# Fitting an antibody to a halobacterial output domain

How can a binder cover nonpolar side chains when charged groups and exposed backbone lie right beside them? That is the problem at this site on the halobacterial output domain-containing protein from Halobacteria, where helices and loops face an antibody Fv. All structures here are computed, so every effect on binding is a prediction rather than a measurement.

Target: MVEDRITDGKRIGQLFASELTGLERGPLGAVSVDDAEPDVEPTAEGAYAFRVAADDEVVGTVSVTERTAQLALEAPTSFESEREDVTVEESGRVVVAHSGAAVKTLVDVVAATVD

Starting Fv: VH: EVQLVESGGGLVQPGGSLRLSCAASGFTFSDFIMNWVRQAPGKGLEWVGEIDSKSNEYTTHYAESVKGRFTISRDDSKNSLYLQMNSLKTEDTAVYYCARILLFDRHTNDPADKEDPWGQGTTVTVSS VL: DIVMTQTPLSLSVTPGQPASISCKSSQSVVGNFGEEFFNWVLQKPGQSPQRLIYEASIRDSGVPDRFSGSGSGTDFTLKISRVEAEDVGVYYCMQLFNGRTFGQGTKLEIK

Numbering is sequential along each chain. Antibody residues are labelled heavy-chain or light-chain, and all others belong to the target. Each candidate is built on the baseline, the best design so far, and its substitutions carry forward only if it scores higher.

## 1. Heavy-chain Asn56Tyr

In CDR-H2, heavy-chain Asn56 only grazes Leu23 and Pro27. What does an aromatic ring do here?

Result: The candidate scores far above the start and becomes the baseline. The tyrosine rests against Arg25, Leu28 and Val107, probably covering nonpolar surface beyond asparagine's reach. Heavy-chain Asp52 also gains a salt bridge with Arg25.

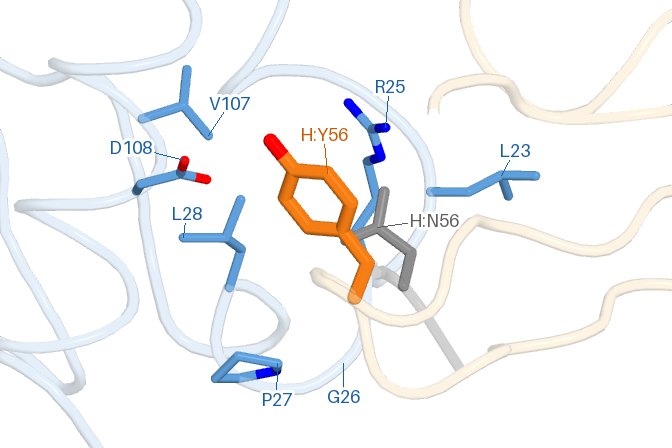
Heavy-chain Asn56Tyr, with the old side chain gray, the new one orange, and target residues including Arg25, Leu28 and Val107 blue. In every panel, a dashed line is a polar contact in that particular model; only those that persist from model to model count as bonds in the text.

## 2. Light-chain Phe37Asp

Light-chain Phe37, in CDR-L1, lies against Ser18 and Thr21. Does a small acid suit these polar neighbours?

Result: It scores above the baseline and is kept. The aspartate hydrogen-bonds to Ser18, and heavy-chain Tyr56 to Asp108. These bonds may outweigh a lost salt bridge between light-chain Glu55 and Arg11.

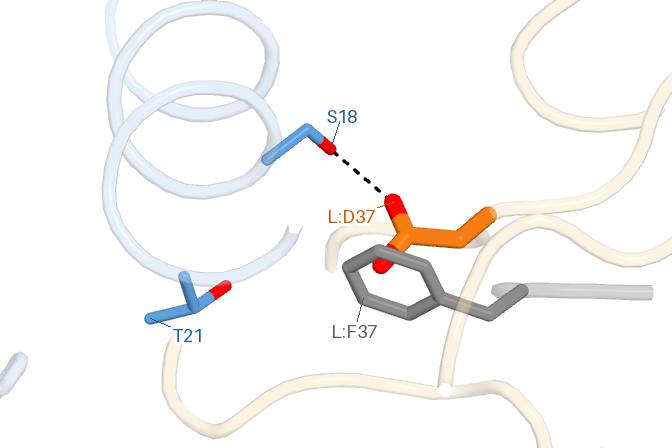
Light-chain Phe37Asp beside Ser18 and Thr21.

## 3. Light-chain Asn32Phe

Light-chain Asn32, in CDR-L1, hydrogen-bonds to the Val33 backbone. Can phenylalanine take its place?

Result: This candidate scores far below the baseline, with no reliable placement on the target. The ring's inability to make that bond is a likely cause.

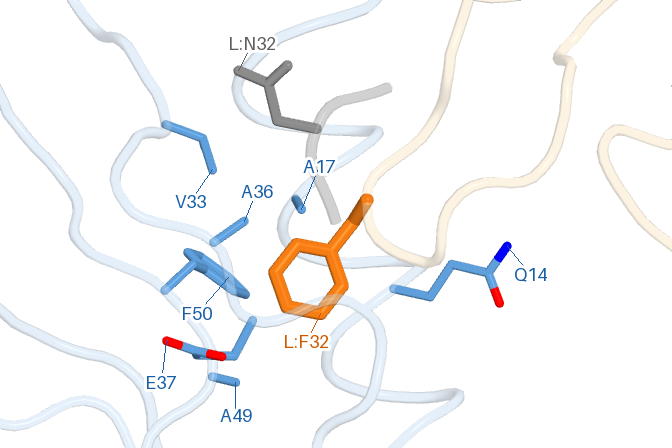
Light-chain Asn32Phe near Val33 and Ala36.

## 4. Light-chain Gly34Met

Light-chain Gly34, in CDR-L1, brushes Gln14 and Pro38. Is there room for methionine?

Result: Methionine scores far below the baseline, and the complex is uncertain. The loop may need glycine's small size or backbone freedom.

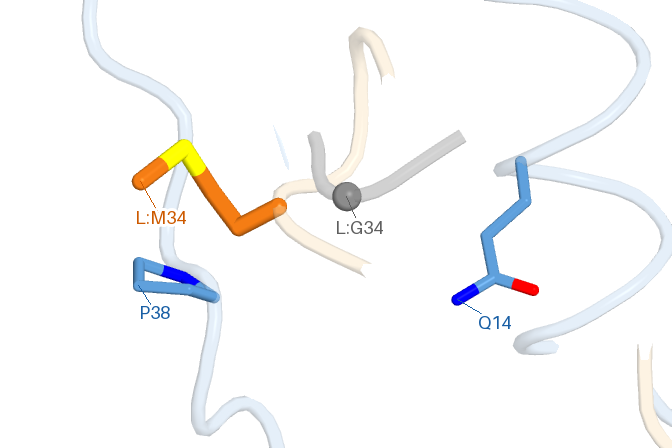
Light-chain Gly34Met with Gln14 and Pro38.

## 5. Light-chain Phe33Val

Light-chain Phe33, in CDR-L1, nestles among residues including Gly13, Gln14, Pro38, Val40 and Phe50. Will a smaller hydrophobic group serve?

Result: Valine scores far below the baseline and yields no dependable pose. Its short, branched side chain probably cannot fill this pocket.

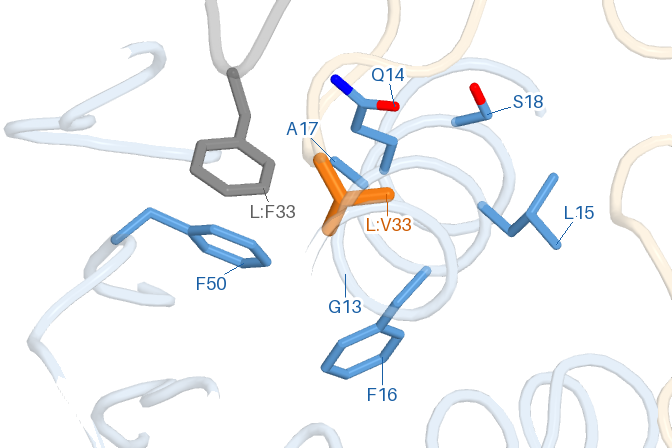
Light-chain Phe33Val, overlaid on the baseline pose, near Gly13, Gln14 and Phe50.

## 6. Heavy-chain Arg106Lys

Heavy-chain Arg106, in CDR-H3, leans on Lys104. Are the two basic side chains interchangeable?

Result: The swap scores far below the baseline. The antibody sits differently, and its new lysine finds no lasting contact, suggesting that arginine's shape matters beyond its charge.

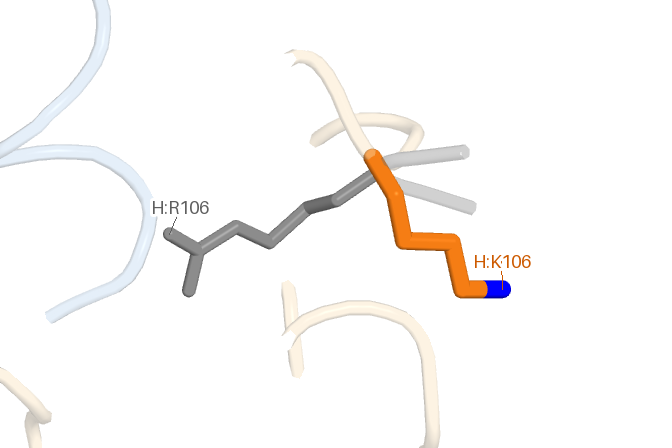
Heavy-chain Arg106Lys, with the old binder overlaid on the new pose and no target residue close enough to draw.

## 7. Heavy-chain Glu50Asp and Tyr56Arg, light-chain Phe33Tyr

In CDR-H2, heavy-chain Glu50 has no steady target contact, while heavy-chain Tyr56 touches Pro27, Leu28, Val107 and Ala111 and bonds to Asp108. Light-chain Phe33 occupies its pocket. What if all three change?

Result: Together they score far below the baseline, without a credible pose. A charge on the nonpolar patch or a hydroxyl in the pocket could be costly, but the effects cannot be separated.

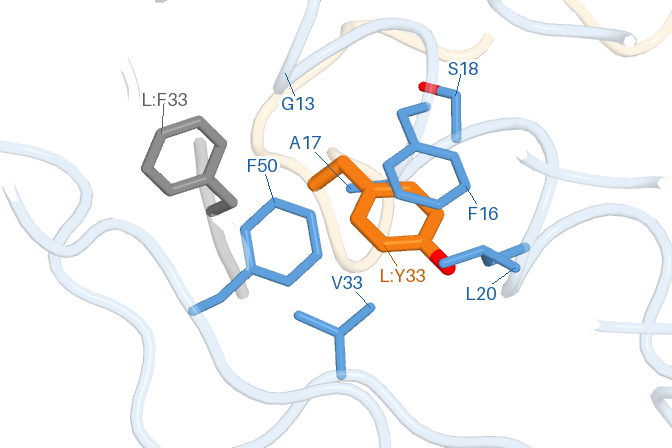
Light-chain Phe33Tyr, overlaid on the baseline pose, near Gly13, Ala17 and Phe50.

## 8. Heavy-chain Glu57Leu, light-chain Phe33Tyr and Glu55Asn

Heavy-chain Glu57 (CDR-H2) meets Gly26 and Pro27, close to the like-charged Asp115. Light-chain Glu55 (CDR-L2) touches Leu15 and hydrogen-bonds to Ser18. How does removing both charges combine with tyrosine in the pocket?

Result: The combination scores far below the baseline, and its placement is unresolved. Light-chain Phe33Tyr, shared with candidate 7, is a suspect, though it is not tested alone.

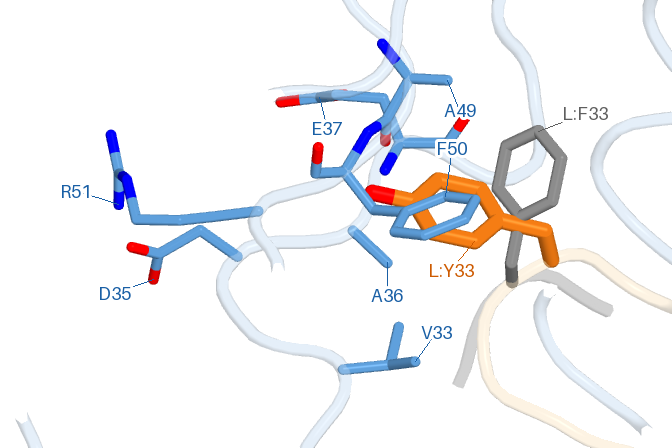
Light-chain Phe33Tyr, overlaid on the baseline pose, near Ala36, Ala49 and Phe50.

## 9. Heavy-chain Thr59Ile and Arg106Lys, light-chain Asn32Pro

Heavy-chain Thr59 (CDR-H2) and light-chain Asn32 hydrogen-bond to the backbone at Gly26 and Val33, respectively, while heavy-chain Arg106 touches Lys104. How does replacing them fare?

Result: The trio scores far below the baseline, with no trustworthy pose. Neither isoleucine nor proline offers a hydrogen-bonding side chain, but the lysine substitution, damaging by itself, may be explanation enough.

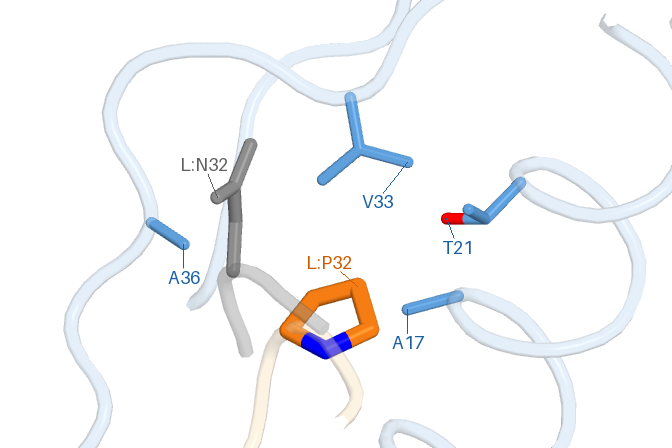
Light-chain Asn32Pro near Ala17 and Val33.

## 10. Light-chain Glu35Ala

Light-chain Glu35, in CDR-L1, lies along helix residues Gln14, Ala17 and Ser18. What does trimming it do?

Result: Alanine scores far below the baseline. It reaches only Gln14, and the lost helix coverage seems to matter more than the restored salt bridge from light-chain Glu55 to Arg11.

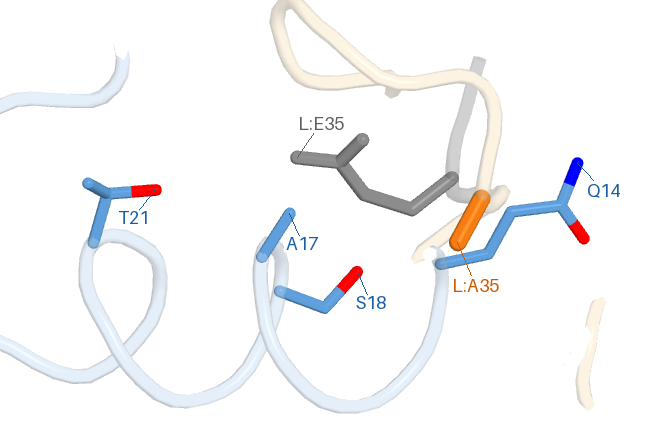
Light-chain Glu35Ala with Gln14, Ala17 and Ser18.

## 11. Light-chain Asn32Phe, Glu35Ser and Glu55Ser

Light-chain Asn32 bonds to Val33, and the two glutamates contact the helix around Ser18. Can a larger residue work alongside two smaller ones?

Result: This set scores far below the baseline and cannot be placed with confidence. The serines do not rescue the substitution from candidate 3, and may give up helix contacts themselves.

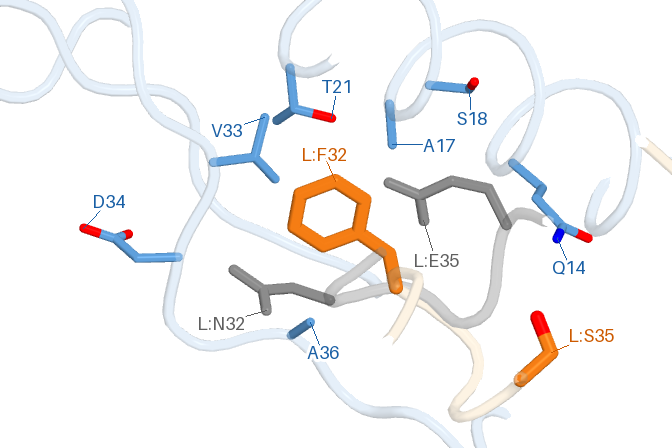
Light-chain Asn32Phe and Glu35Ser near Ala17, Ser18 and Val33.

## 12. Heavy-chain Tyr56His

Heavy-chain Tyr56 covers the patch around Leu28 and Val107 and bonds to Asp108. Will another ring do?

Result: Histidine scores far below the baseline, leaving the pose in doubt. Like the original asparagine, it may be too small and polar for this patch.

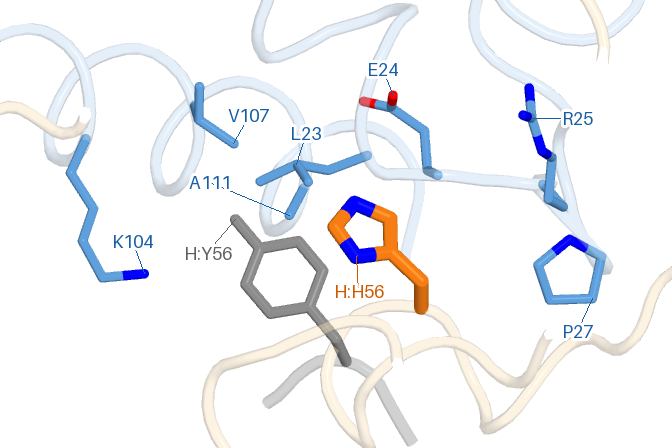
Heavy-chain Tyr56His near Pro27, Val107 and Ala111.

## 13. Heavy-chain Ser55Leu

Heavy-chain Ser55, in CDR-H2, makes glancing contact with Pro27. Can leucine add packing?

Result: Leucine scores far below the baseline, and no clear complex emerges. Crowding is possible, but the contacts do not explain the drop.

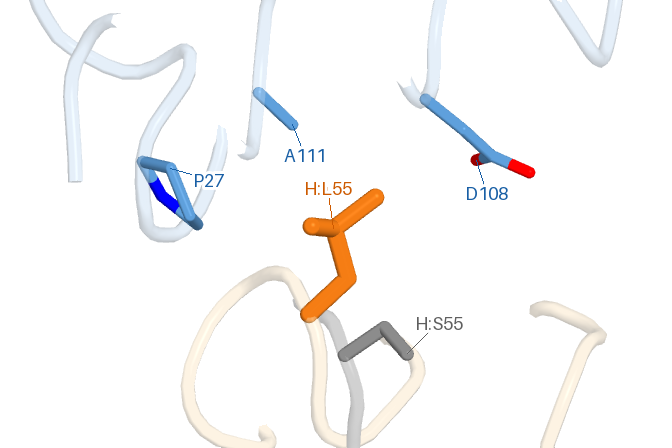
Heavy-chain Ser55Leu, overlaid on the baseline pose, near Pro27, Asp108 and Ala111.

## 14. Light-chain Ser61Asn

Light-chain Ser61, in CDR-L2, just reaches Asp4. What does a longer polar side chain change?

Result: The candidate scores far below the baseline. It adopts another pose, with no steady contact from the asparagine. So faint an original contact hardly accounts for this.

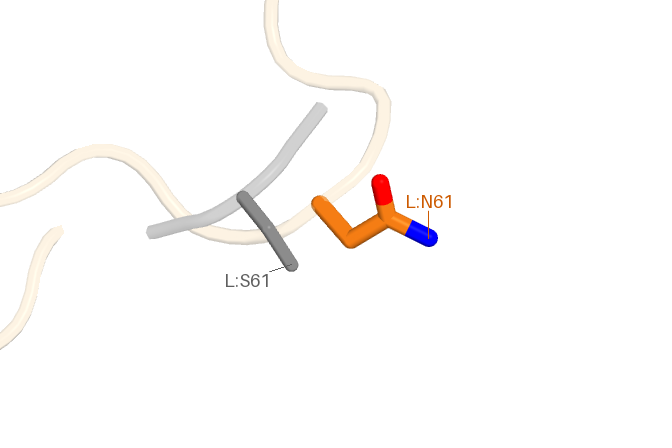
Light-chain Ser61Asn, with the old binder overlaid on the new pose and no target residue within drawing range.

## 15. Light-chain Phe33Met

The pocket around light-chain Phe33 takes in Lys10, Gly13, Pro38, Val40 and Phe50. Can flexible methionine adapt to it?

Result: It scores far below the baseline. In a shifted pose, methionine keeps Phe50 and gains a backbone hydrogen bond to Gln14, but loses Lys10, Gly13, Pro38 and Val40. As with valine, hydrophobicity without the ring's shape appears insufficient.

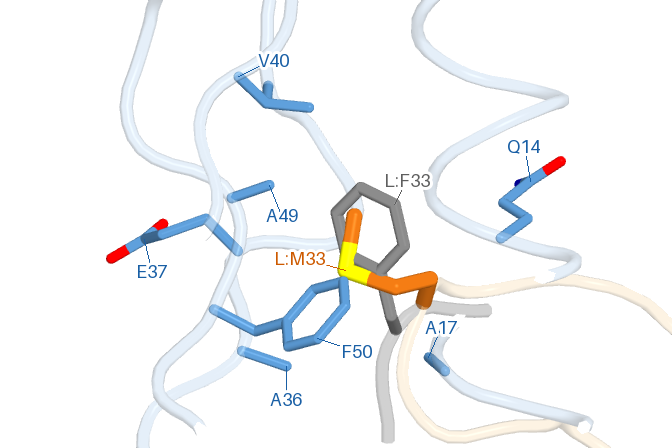
Light-chain Phe33Met with Gln14, Val40 and Phe50.

## 16. Heavy-chain His107Asp and Asn109Glu, light-chain Asp37Phe

In CDR-H3, heavy-chain His107 touches Asp4 and Arg5 and bonds to the Asp4 backbone, while heavy-chain Asn109 skims Arg5 and Glu84. Light-chain Asp37 bonds to Ser18. What follows from adding two acids and restoring the phenylalanine?

Result: The candidate scores above the baseline and replaces it. Heavy-chain Asp107 forms a salt bridge with Arg5 and hydrogen-bonds to the backbone of Ile6, Gly100 and Ala101. Heavy-chain Glu109 only grazes Glu3 and Arg5, and light-chain Phe37 again meets Ser18 and Thr21. Elsewhere, heavy-chain Asp105 pairs with Arg11, while heavy-chain Tyr56 loses its bond to Asp108. The new aspartate's network plausibly helps, although no substitution is isolated.

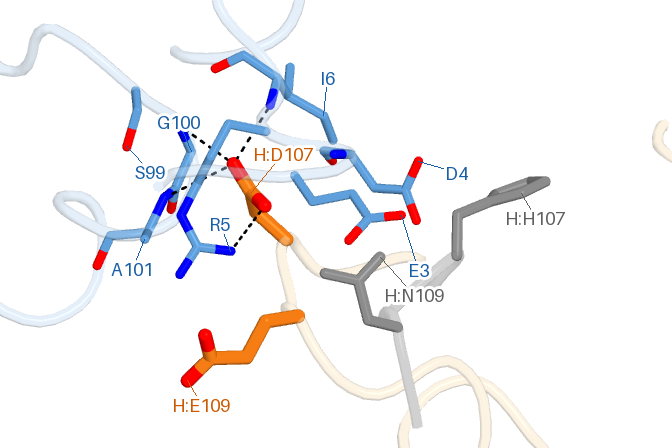
Heavy-chain His107Asp and Asn109Glu, with the old binder overlaid on the new pose, near Arg5, Ile6, Gly100 and Ala101.

## What this target wants from a binder

Candidate 16 is the best overall and scores far above the start. It carries heavy-chain Asn56Tyr, His107Asp and Asn109Glu with the starting light chain.

Final Fv: VH: EVQLVESGGGLVQPGGSLRLSCAASGFTFSDFIMNWVRQAPGKGLEWVGEIDSKSYEYTTHYAESVKGRFTISRDDSKNSLYLQMNSLKTEDTAVYYCARILLFDRDTEDPADKEDPWGQGTTVTVSS VL: DIVMTQTPLSLSVTPGQPASISCKSSQSVVGNFGEEFFNWVLQKPGQSPQRLIYEASIRDSGVPDRFSGSGSGTDFTLKISRVEAEDVGVYYCMQLFNGRTFGQGTKLEIK

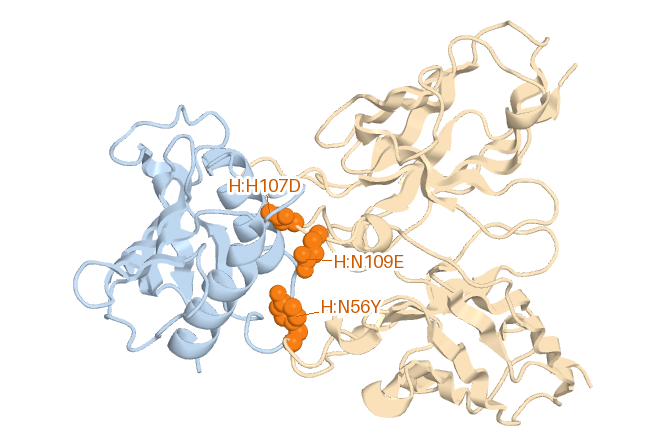
The final complex, with the target pale blue, the binder pale orange and side chains that differ from the start as orange spheres.

The predictions favor two aromatic anchors: light-chain Phe33 in the pocket by Val40 and Phe50, and heavy-chain Tyr56 over Leu28 and Val107. Around the first, they favor a backbone-bonding asparagine at light-chain 32, glycine at light-chain 34 and glutamate's reach at light-chain 35. Light-chain 37 is more permissive: aspartate scores higher as a single substitution, yet the best design has phenylalanine.

The favored model also meets target arginines with acids, pairing heavy-chain Asp52 with Arg25, heavy-chain Asp107 with Arg5, and both heavy-chain Asp105 and light-chain Glu55 with Arg11.

The predictions disfavor shrinking either anchor or putting bulky nonpolar groups at light-chain 32, light-chain 34 or heavy-chain 55. Even mild-looking swaps, such as heavy-chain Arg106Lys and light-chain Ser61Asn, can sharply weaken predicted binding.